The binder, an antibody Fv, covers a set of strands and adjoining loops on a DUF2283 domain-containing protein from Streptomyces. This surface carries many aspartates and glutamates, interspersed with aromatic and aliphatic side chains.

Target sequence: MHIDYDRENDTAYVSLVAHVADGAAVRQIPVDGVGADAEVFLDVDASGRLLGIEVIGAGGALPVEVLEQASTG

Starting design: VH: EVQLVQSGAEVKKPGASVKVSCKASGYTSTIQRIHWVRQAPGQGLEWIGGIREKYGNTIYRRKFQGRVTMTADTSTSTVYMELSSLRSEDTAVYYCARRRERALGYWGQGTLVTVSS VL: DVQVTQSPSSLSASVGDRVTITCRSSQSLVLGYDKNRLSWYLHKPGKAPQLLIYEASKRASGVPDRFSGSGSGTDFTLTISSLQPEDFATYYCMQLMEEPFTFGQGTKVEIK

The predicted pose of the binder on its target:
């Protein structure tokens, strides 16, 4: 599991897997109710298994401790 | 300043493939999805799919599934879209784009792909 | 899939006119508290699309204040309060609620 944080765009990505095969993430599911000003999306495979989480507006949606430990870049 | 610079125009015959590149410069994130959008002559804008450069994960619009492949080269900050089995209706300007301010705020200059016999 | 439909498909206007373009979505574009996942773009031949409005009503950086967006849920409006010569273009709404992301059919604004 790996967390990246793009500070300039305030976007984080949580990857649950090291590699995603081409076409493995077949849809993105929007999530309601996280943070006041965030957009959260779940990347899922064809069987509906979670592969990753995109967090736009991450500064208001994730704990600061998580963001401080995330990889930048 | 962020720029997306695309490869030049292509002329192809039906049945061939085309591979369009999109190179990011300036500060750019490898975790955001680069989207591909096209516009055929006389038509509106059409979303094709997208790729996250760092993880290589892709999502394709169903009508392009099986004909489109998107790849990334992180060493050059470049993503590619390849469309195979070209038809005349694939003639279009192809754009790469990415989010700025929760919408598609950064766009490449466009790449004209012409498919003609 | 979420469909978005623009109206009108074209219009003719003069410099200084107030122009109104509508966008209707087949499903609500609100998720969570009042975030409408609808954006507006300006597109001229030979140029890349330009973001005008995001989240239905917020002007993108560098966009003149004559452009405004309004609406919520399924019904949205782009307004140009006083049309300028550079505003003759095709305008698109786009939903960013769920994939496949979809654009309206476009509204061409032409000089009268």
């Amino acid at each position: 599991m790996h967390i990246d944080y793009d500070r300039e765009n305030d976007t984080a990505y949580v990857s649950l897997v090291a590699h995603v095969a081409d076409g493995a993430a077949v849809r993105q599911i929007p999530v309601d109710g996280v943070g006041a000003d965030a957009e959260v999306f779940l990347d899922v495979d064809a069987s509906g298994r979670l592969l990753g989480i995109e967090v736009i507006g991450a500064g208001g949606a994730l704990p600061v401790e998580v963001l401080e430990q995330a990889s930048t870049g | 300043e962020v720029q997306l610079v695309q490869s030049g125009a292509e002329v192809k015959k039906p049945g061939a493939s085309v591979k369009v590149s999109c190179k990011a410069s300036g500060y750019t994130s490898t975790i955001q999805r680069i989207h591909w959008v096209r516009q055929a002559p006389g038509q509106g804008l059409e979303w094709i799919g997208g790729i996250r450069e760092k993880y290589g994960n892709t999502i394709y619009r169903r009508k392009f599934q099986g004909r489109v492949t998107m790849t990334a080269d992180t060493s050059t900050s470049t993503v590619y879209m390849e469309l195979s089995s070209l038809r005349s209706e694939d003639t279009a300007v192809y754009y790469c784009a990415r989010r700025r301010e929760r919408a598609l705020g950064y766009w490449g200059q466009g790449t004209l792909v012409t498919v003609s016999s | 899939d979420v469909q978005v439909t623009q109206s009108p498909s074209s219009l003719s206007a003069s410099v200084g006119d107030r122009v109104t373009i509508t966008c209707r979505s087949s499903q609500s574009l609100v998720l969570g508290y009042d975030k409408n996942r609808l954006s507006w773009y300006l597109h001229k031949p030979g140029k890349a699309p330009q973001l005008l409005i995001y989240e239905a009503s917020k002007r993108a950086s560098g966009v003149p204040d004559r452009f405004s967006g309004s609406g919520s849920g399924t019904d949205f409006t782009l307004t140009i309060s006083s049309l300028q010569p550079e505003d003759f273009a095709t305008y698109y709404c786009m939903q960013l609620m769920e994939e496949p992301f979809t654009f309206g059919q476009g509204t061409k604004v032409e000089i009268k």

All structures and binding changes described here are computed by a model, not measured. Residues are numbered sequentially along each chain, not by an antibody scheme. Each step mutates the incumbent, the best design so far, and is compared with it.

## Step 1: heavy-chain S29D

True or false: heavy-chain S29D makes the antibody a weaker binder of the target?

Prediction: False; its modelled binding barely shifts. In CDR-H1, Ser29 hydrogen-bonds to target Asp6. Aspartate gives up that bond and puts a negative charge beside Asp6, but it forms a hydrogen bond with target Asn9, which may offset the cost. The starting design remains the incumbent.

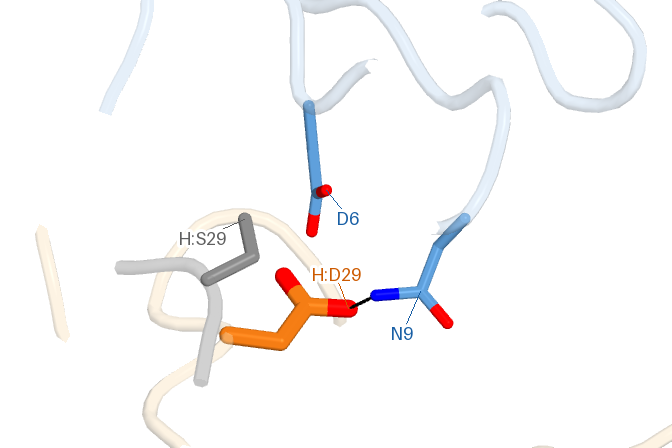
Heavy-chain S29D, with the old side chain in gray, the new one in orange, and target Asp6 and Asn9 in blue. In every panel, a dashed line is a polar contact in that particular model; the text counts only contacts that most of the models share.

## Step 2: heavy-chain N57D and light-chain E99I

Can you tell whether heavy-chain N57D with light-chain E99I damages the interface?

Prediction: No, the pair is expected to benefit binding. Heavy-chain Asn57, in CDR-H2, hydrogen-bonds to target Tyr13 and Asp43. Aspartate still touches target Val20, but loses those bonds and brings a like charge near Asp43. In CDR-L3, Glu99 rests against target Gln28, whereas isoleucine only grazes Val26 and Gln28.

These contacts do not explain the gain well. Removing a light-chain acid near an acidic target may help, as may a new contact between light-chain Met97 and target Pro30, but neither mutation can be credited alone. Both are carried forward.

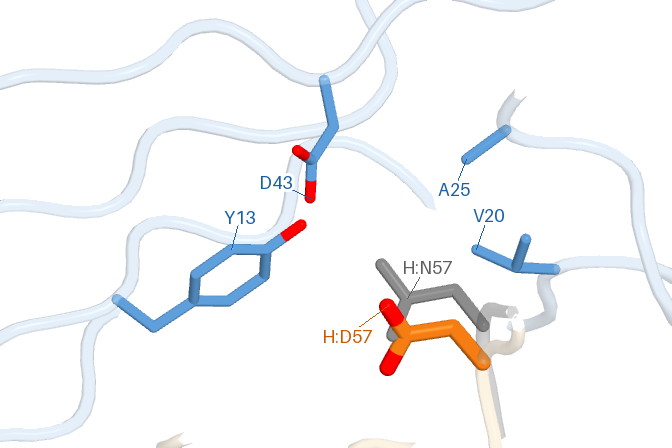
Heavy-chain N57D with target Tyr13, Val20, Ala25 and Asp43.

## Step 3: heavy-chain R52Y and T58N

What is your call on heavy-chain R52Y with T58N: keep, cut, or indifferent?

Prediction: Cut; computed binding worsens. In CDR-H2, Arg52 forms salt bridges with target Asp43 and Glu54 and a hydrogen bond with Tyr13. Tyrosine keeps only the packing against Tyr13. At heavy-chain position 58, asparagine preserves threonine's hydrogen bond to target Asp22 but not the one to the Gly23 backbone. The lost positive charge is a plausible cause, though the mutations are not separated here. The incumbent stays.

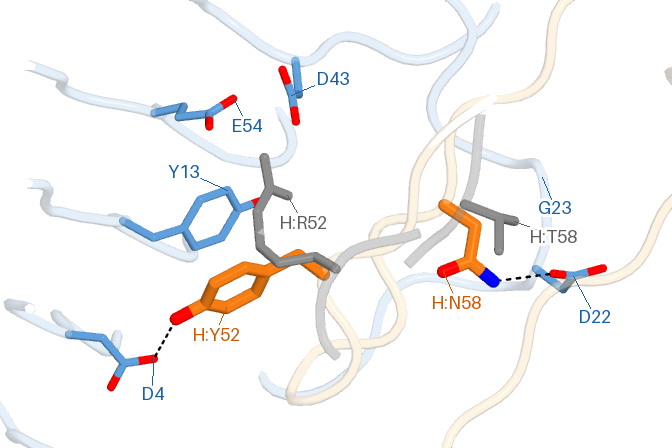
Heavy-chain R52Y and T58N with target Asp4, Tyr13, Asp22, Gly23, Asp43 and Glu54.

## Step 4: heavy-chain R99V and light-chain L31A

True or false: heavy-chain R99V with light-chain L31A weakens binding?

Prediction: True; predicted binding becomes far weaker. Heavy-chain Arg99, in CDR-H3, pairs with the charge of target Glu39 and leans on Ile56. Light-chain Leu31, in CDR-L1, lies against target Pro30 and Asp32. The model cannot place the mutant reliably, so its contacts are unknown. Shortening both side chains probably removes support from two loops at once, with each one's share unclear. Neither mutation is kept.

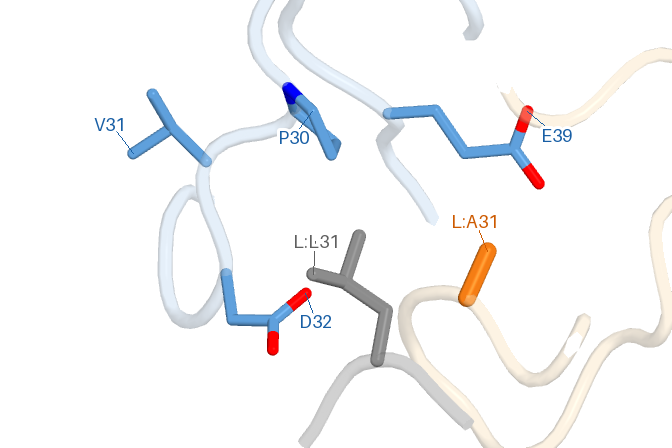
Light-chain L31A with target Pro30, Val31, Asp32 and Glu39.

## Step 5: light-chain L31G

Would you say that light-chain L31G damages the interface?

Prediction: Yes, binding is expected to suffer. Glycine has no side chain to replace leucine's packing against target Pro30 and Asp32, and it only brushes Asp32. Light-chain Tyr33 picks up contacts with target Gly35 and Ala36, apparently too little to compensate. This suggests that nonpolar bulk here is useful, although glycine may also loosen the loop. The incumbent keeps its leucine.

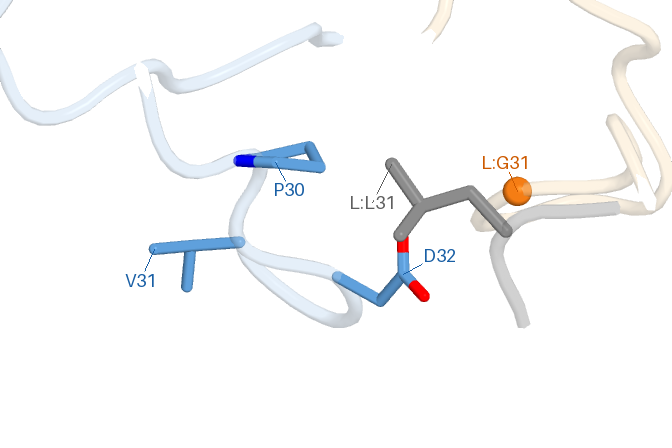
Light-chain L31G with target Pro30, Val31 and Asp32.

## Step 6: light-chain V30L

How do you call light-chain V30L: keep, cut, or indifferent?

Prediction: Keep; modelled binding improves. Neither valine nor leucine at this CDR-L1 position makes lasting contact with the target. Elsewhere, light-chain Lys35 gains a salt bridge with target Asp32 and heavy-chain Ser29 meets target Asn9, while other contacts lapse, including that of heavy-chain Arg102 with target Ile56. The effect is presumably indirect, perhaps through the way the loop sits. V30L joins the incumbent.

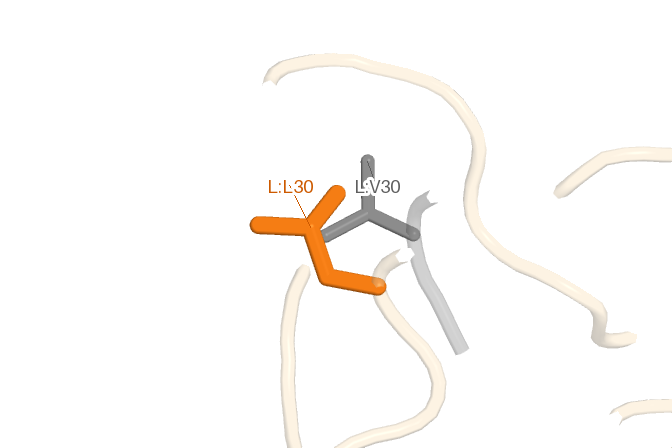
Light-chain V30L, with no target residue near enough to be drawn.

## Step 7: heavy-chain I31F

True or false: heavy-chain I31F makes the antibody a weaker binder?

Prediction: True; it is predicted to become weaker. In CDR-H1, Ile31 sits on a strand patch formed by target Asp4, Asp6, Thr11, Ala12 and Tyr13. Phenylalanine touches all of these and adds Tyr5, so the contacts alone do not explain the loss. A rigid ring may fit the patch less comfortably, and touching more residues need not mean fitting better. The mutation is dropped.

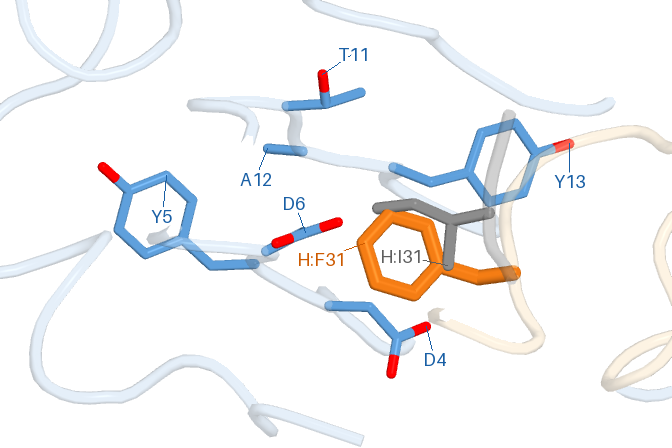
Heavy-chain I31F with target Asp4, Tyr5, Asp6, Thr11, Ala12 and Tyr13.

## Step 8: heavy-chain I31H and R98D

Can you tell whether heavy-chain I31H with R98D harms the interface?

Prediction: Yes, computed binding suffers badly. Histidine loses isoleucine's seat on the strand patch and only skims target Tyr5 and Gly73. In CDR-H3, Arg98 hydrogen-bonds to target Asn9, while aspartate finds no stable partner. Heavy-chain Tyr27 and Ser29 lose contacts too. A polar ring at a packing site and a charge reversal near an acidic surface could each contribute. Both mutations are discarded.

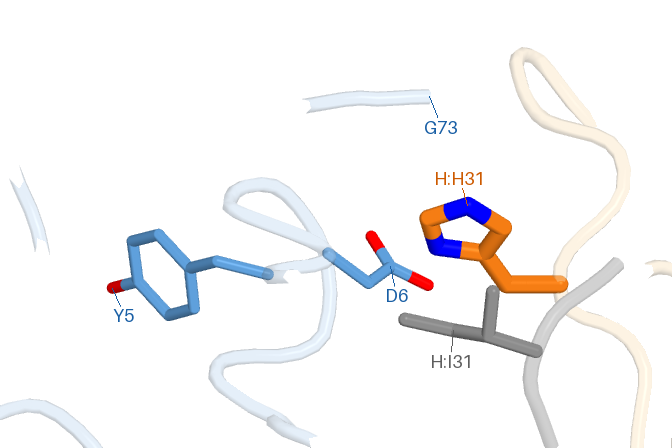
Heavy-chain I31H, with the old binder laid onto the new pose, beside target Tyr5, Asp6 and Gly73.

## Step 9: heavy-chain I31L

What is your call on heavy-chain I31L: keep, cut, or indifferent?

Prediction: Keep; predicted binding improves. Leucine retains contact with target Asp4, Thr11 and Ala12, reaches Tyr5, and lets go of Asp6 and Tyr13. It matches isoleucine in size and nonpolar character but branches farther from the backbone, so shape is the likely advantage. The gain comes even though heavy-chain Lys54 loses its salt bridge with target Asp4. I31L is carried forward.

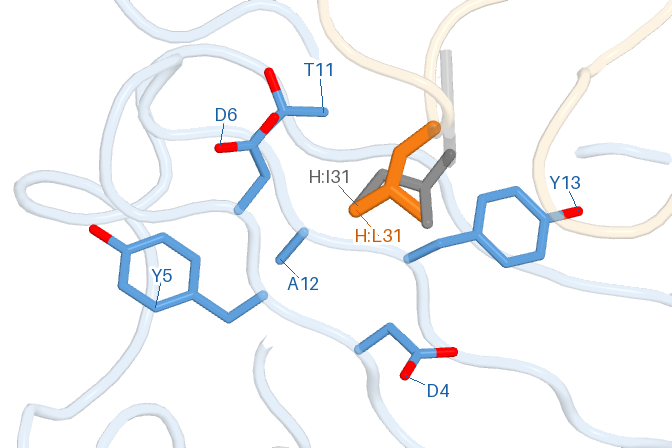
Heavy-chain I31L with target Asp4, Tyr5, Asp6, Thr11, Ala12 and Tyr13.

## Step 10: heavy-chain R52P

True or false: heavy-chain R52P weakens binding to the target?

Prediction: True; modelled binding weakens. Proline holds none of arginine's contacts with target Tyr13, Asp43 and Glu54. Heavy-chain Arg33 picks up a salt bridge to target Glu54, as it also does in step 3, without rescuing either variant. Both results point to a need for a long, positive side chain here, though proline may also strain the backbone. Arg52 stays in the incumbent.

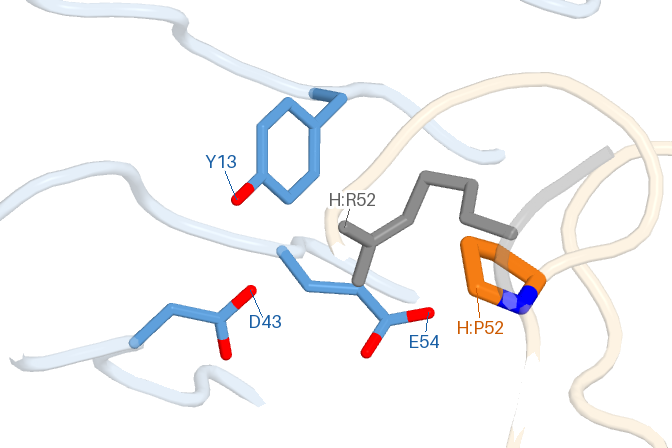
Heavy-chain R52P with target Tyr13, Asp43 and Glu54.

## Step 11: heavy-chain R99Y

Would you say that heavy-chain R99Y damages the interface?

Prediction: No, binding is expected to hold. Tyrosine replaces arginine's salt bridge to target Glu39 with a hydrogen bond, keeps the Ile56 contact, and also lies against Glu39 and Phe41. Reach and hydrogen bonding may therefore serve as well as charge. The valine of step 4 offers neither, though it is not tested alone. The incumbent is unchanged.

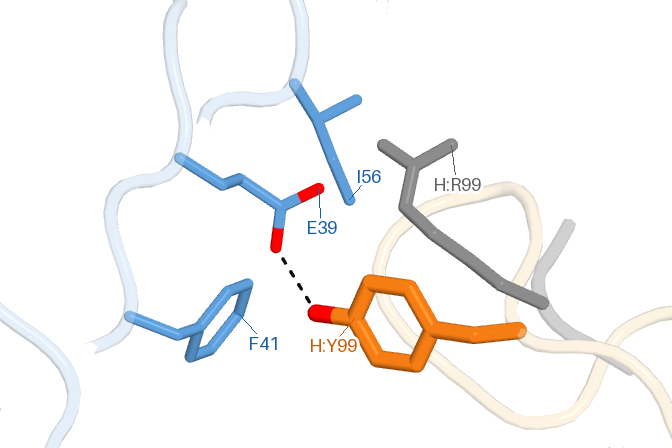
Heavy-chain R99Y with target Glu39, Phe41 and Ile56.

## Step 12: heavy-chain I59L

How do you call heavy-chain I59L: keep, cut, or indifferent?

Prediction: Indifferent; computed binding is flat. In CDR-H2, Ile59 lies along target Ala25, Val26 and Arg27, and leucine keeps all but Arg27. The same exchange matters at heavy-chain position 31, so this patch seems less particular about branching. The incumbent retains isoleucine.

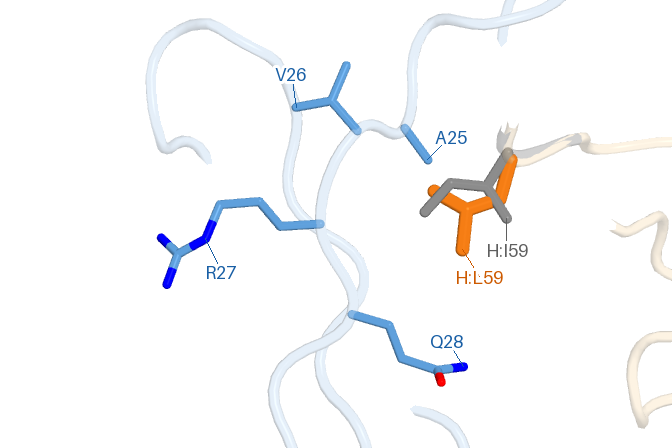
Heavy-chain I59L with target Ala25, Val26, Arg27 and Gln28.

## Step 13: heavy-chain L31T

True or false: heavy-chain L31T makes the antibody a weaker binder?

Prediction: True; it is predicted to become much weaker. Threonine still touches target Asp4 and Tyr5 and adds Asp6, but trades leucine's packing against Thr11 and Ala12 for a hydrogen bond to Thr11. Neighbouring heavy-chain Gln32 loses its own bond to target Thr11 and its contact with Ile56. A small polar side chain probably covers this patch poorly, and its new bond may barely repay the cost of shedding water. Leucine stays.

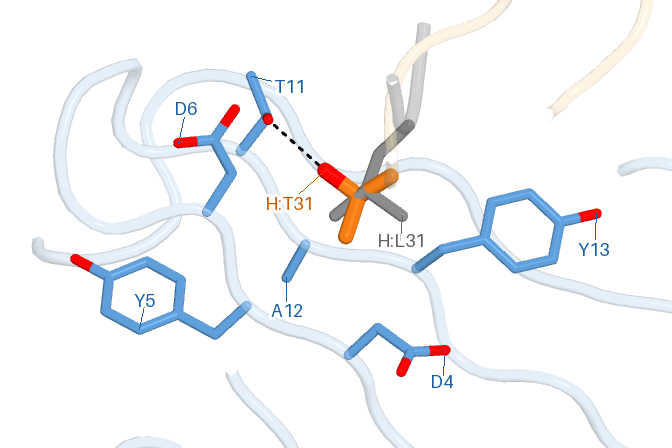
Heavy-chain L31T with target Asp4, Tyr5, Asp6, Thr11, Ala12 and Tyr13.

## Step 14: heavy-chain T30K and light-chain M97V

Can you tell whether heavy-chain T30K with light-chain M97V damages the interface?

Prediction: Yes, modelled binding suffers greatly. In CDR-H1, Thr30 has only a glancing contact with target Asp6, and lysine settles on no partner despite the nearby acids. In CDR-L3, Met97 rests on target Pro30, while the shorter valine scarcely reaches Pro30 and Phe41. Losing methionine's packing looks the likelier cause, but this pair cannot establish that. Neither mutation is kept.

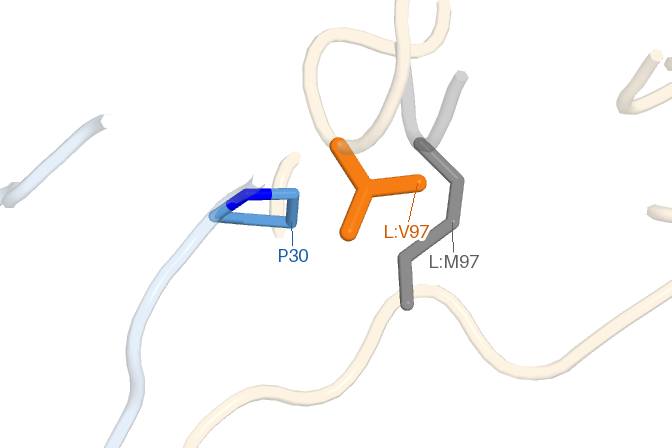
Light-chain M97V with target Pro30.

## Step 15: heavy-chain Y55K

What is your call on heavy-chain Y55K: keep, cut, or indifferent?

Prediction: Indifferent; predicted binding stays about level. In CDR-H2, Tyr55 hydrogen-bonds to target Asp4 and lies against Asp4 and Tyr13. Lysine exchanges these contacts for a salt bridge with Asp4. The charge pair seems to be worth about as much as what it replaces, and the incumbent keeps tyrosine.

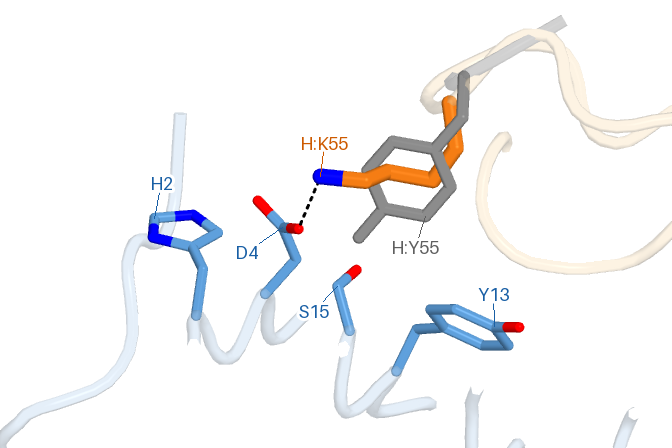
Heavy-chain Y55K with target His2, Asp4, Tyr13 and Ser15.

## Step 16: heavy-chain R102K

True or false: heavy-chain R102K weakens binding?

Prediction: False; computed binding hardly moves. In CDR-H3, Arg102 hydrogen-bonds to the backbone of target Asp37 and touches Glu39. Lysine keeps the Glu39 contact and engages Asp37 through a salt bridge instead. Either long, positive side chain appears to suit this acidic stretch. The incumbent stands.

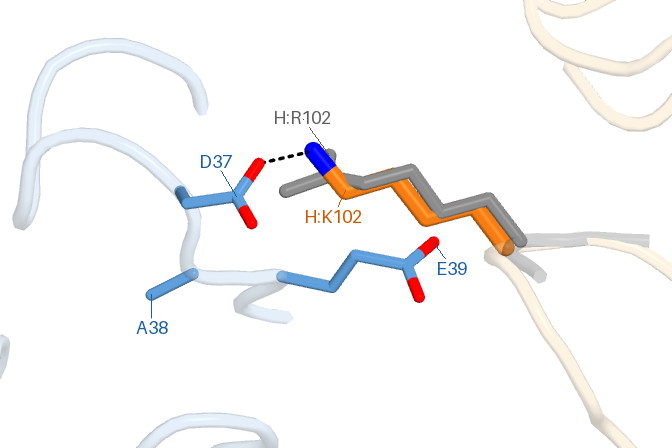
Heavy-chain R102K with target Asp37, Ala38 and Glu39.

## Step 17: light-chain M97T

Would you say that light-chain M97T harms the interface?

Prediction: Yes, binding is expected to suffer severely. Methionine's packing against target Pro30 gives way to faint contacts with Gln28 and Pro30. Light-chain Lys35 also loses its salt bridge with target Asp32, and light-chain Glu55 comes near the like charge of target Glu39. This single mutation isolates the position and suggests that a short, beta-branched residue cannot span the gap, which would fit valine in step 14 too. Methionine stays.

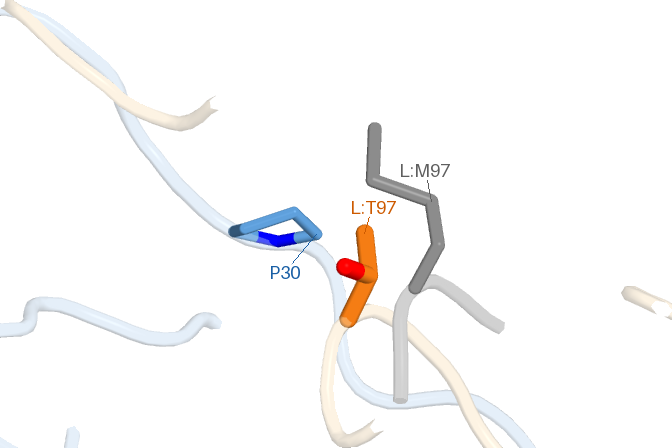
Light-chain M97T with target Pro30.

## What the predictions favor

The best design of the series is the incumbent from step 9, carrying heavy-chain I31L and N57D with light-chain V30L and E99I. It is predicted to bind far better than the starting design, and its interface is modelled with confidence.

Final design: VH: EVQLVQSGAEVKKPGASVKVSCKASGYTSTLQRIHWVRQAPGQGLEWIGGIREKYGDTIYRRKFQGRVTMTADTSTSTVYMELSSLRSEDTAVYYCARRRERALGYWGQGTLVTVSS VL: DVQVTQSPSSLSASVGDRVTITCRSSQSLLLGYDKNRLSWYLHKPGKAPQLLIYEASKRASGVPDRFSGSGSGTDFTLTISSLQPEDFATYYCMQLMEIPFTFGQGTKVEIK

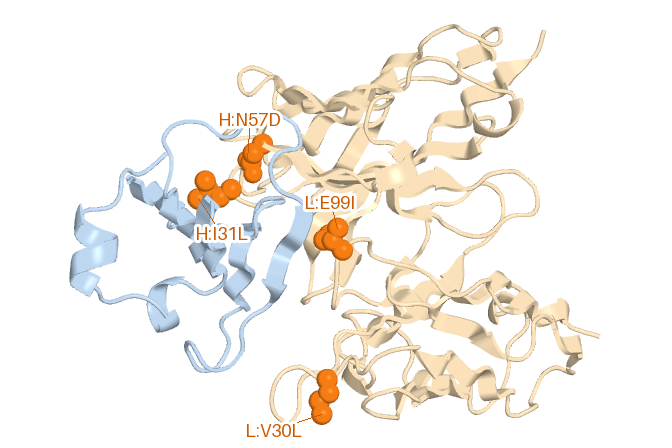
The whole final complex, with the target in pale blue, the binder in pale orange, and side chains that differ from the start as orange spheres.

Although this target is acidic, the predictions favor well-fitted nonpolar side chains at several key positions. Heavy-chain position 31 does best with leucine against target Asp4, Tyr5, Thr11 and Ala12. Around target Pro30, they favor the reach of light-chain Met97 and the bulk of light-chain Leu31, with leucine at light-chain position 30 apparently helping indirectly.

Positive charge is favored where it meets an acidic partner, most clearly at heavy-chain Arg52, facing target Asp43 and Glu54. Other heavy-chain sites allow a choice: arginine or tyrosine at 99, arginine or lysine at 102, tyrosine or lysine at 55, isoleucine or leucine at 59, and serine or aspartate at 29. Heavy-chain Asp57 and light-chain Ile99 are supported only as a pair.

The predictions argue against aromatic or polar residues at heavy-chain position 31, against giving up heavy-chain Arg52, and against shortening the light-chain side chains that cover target Pro30.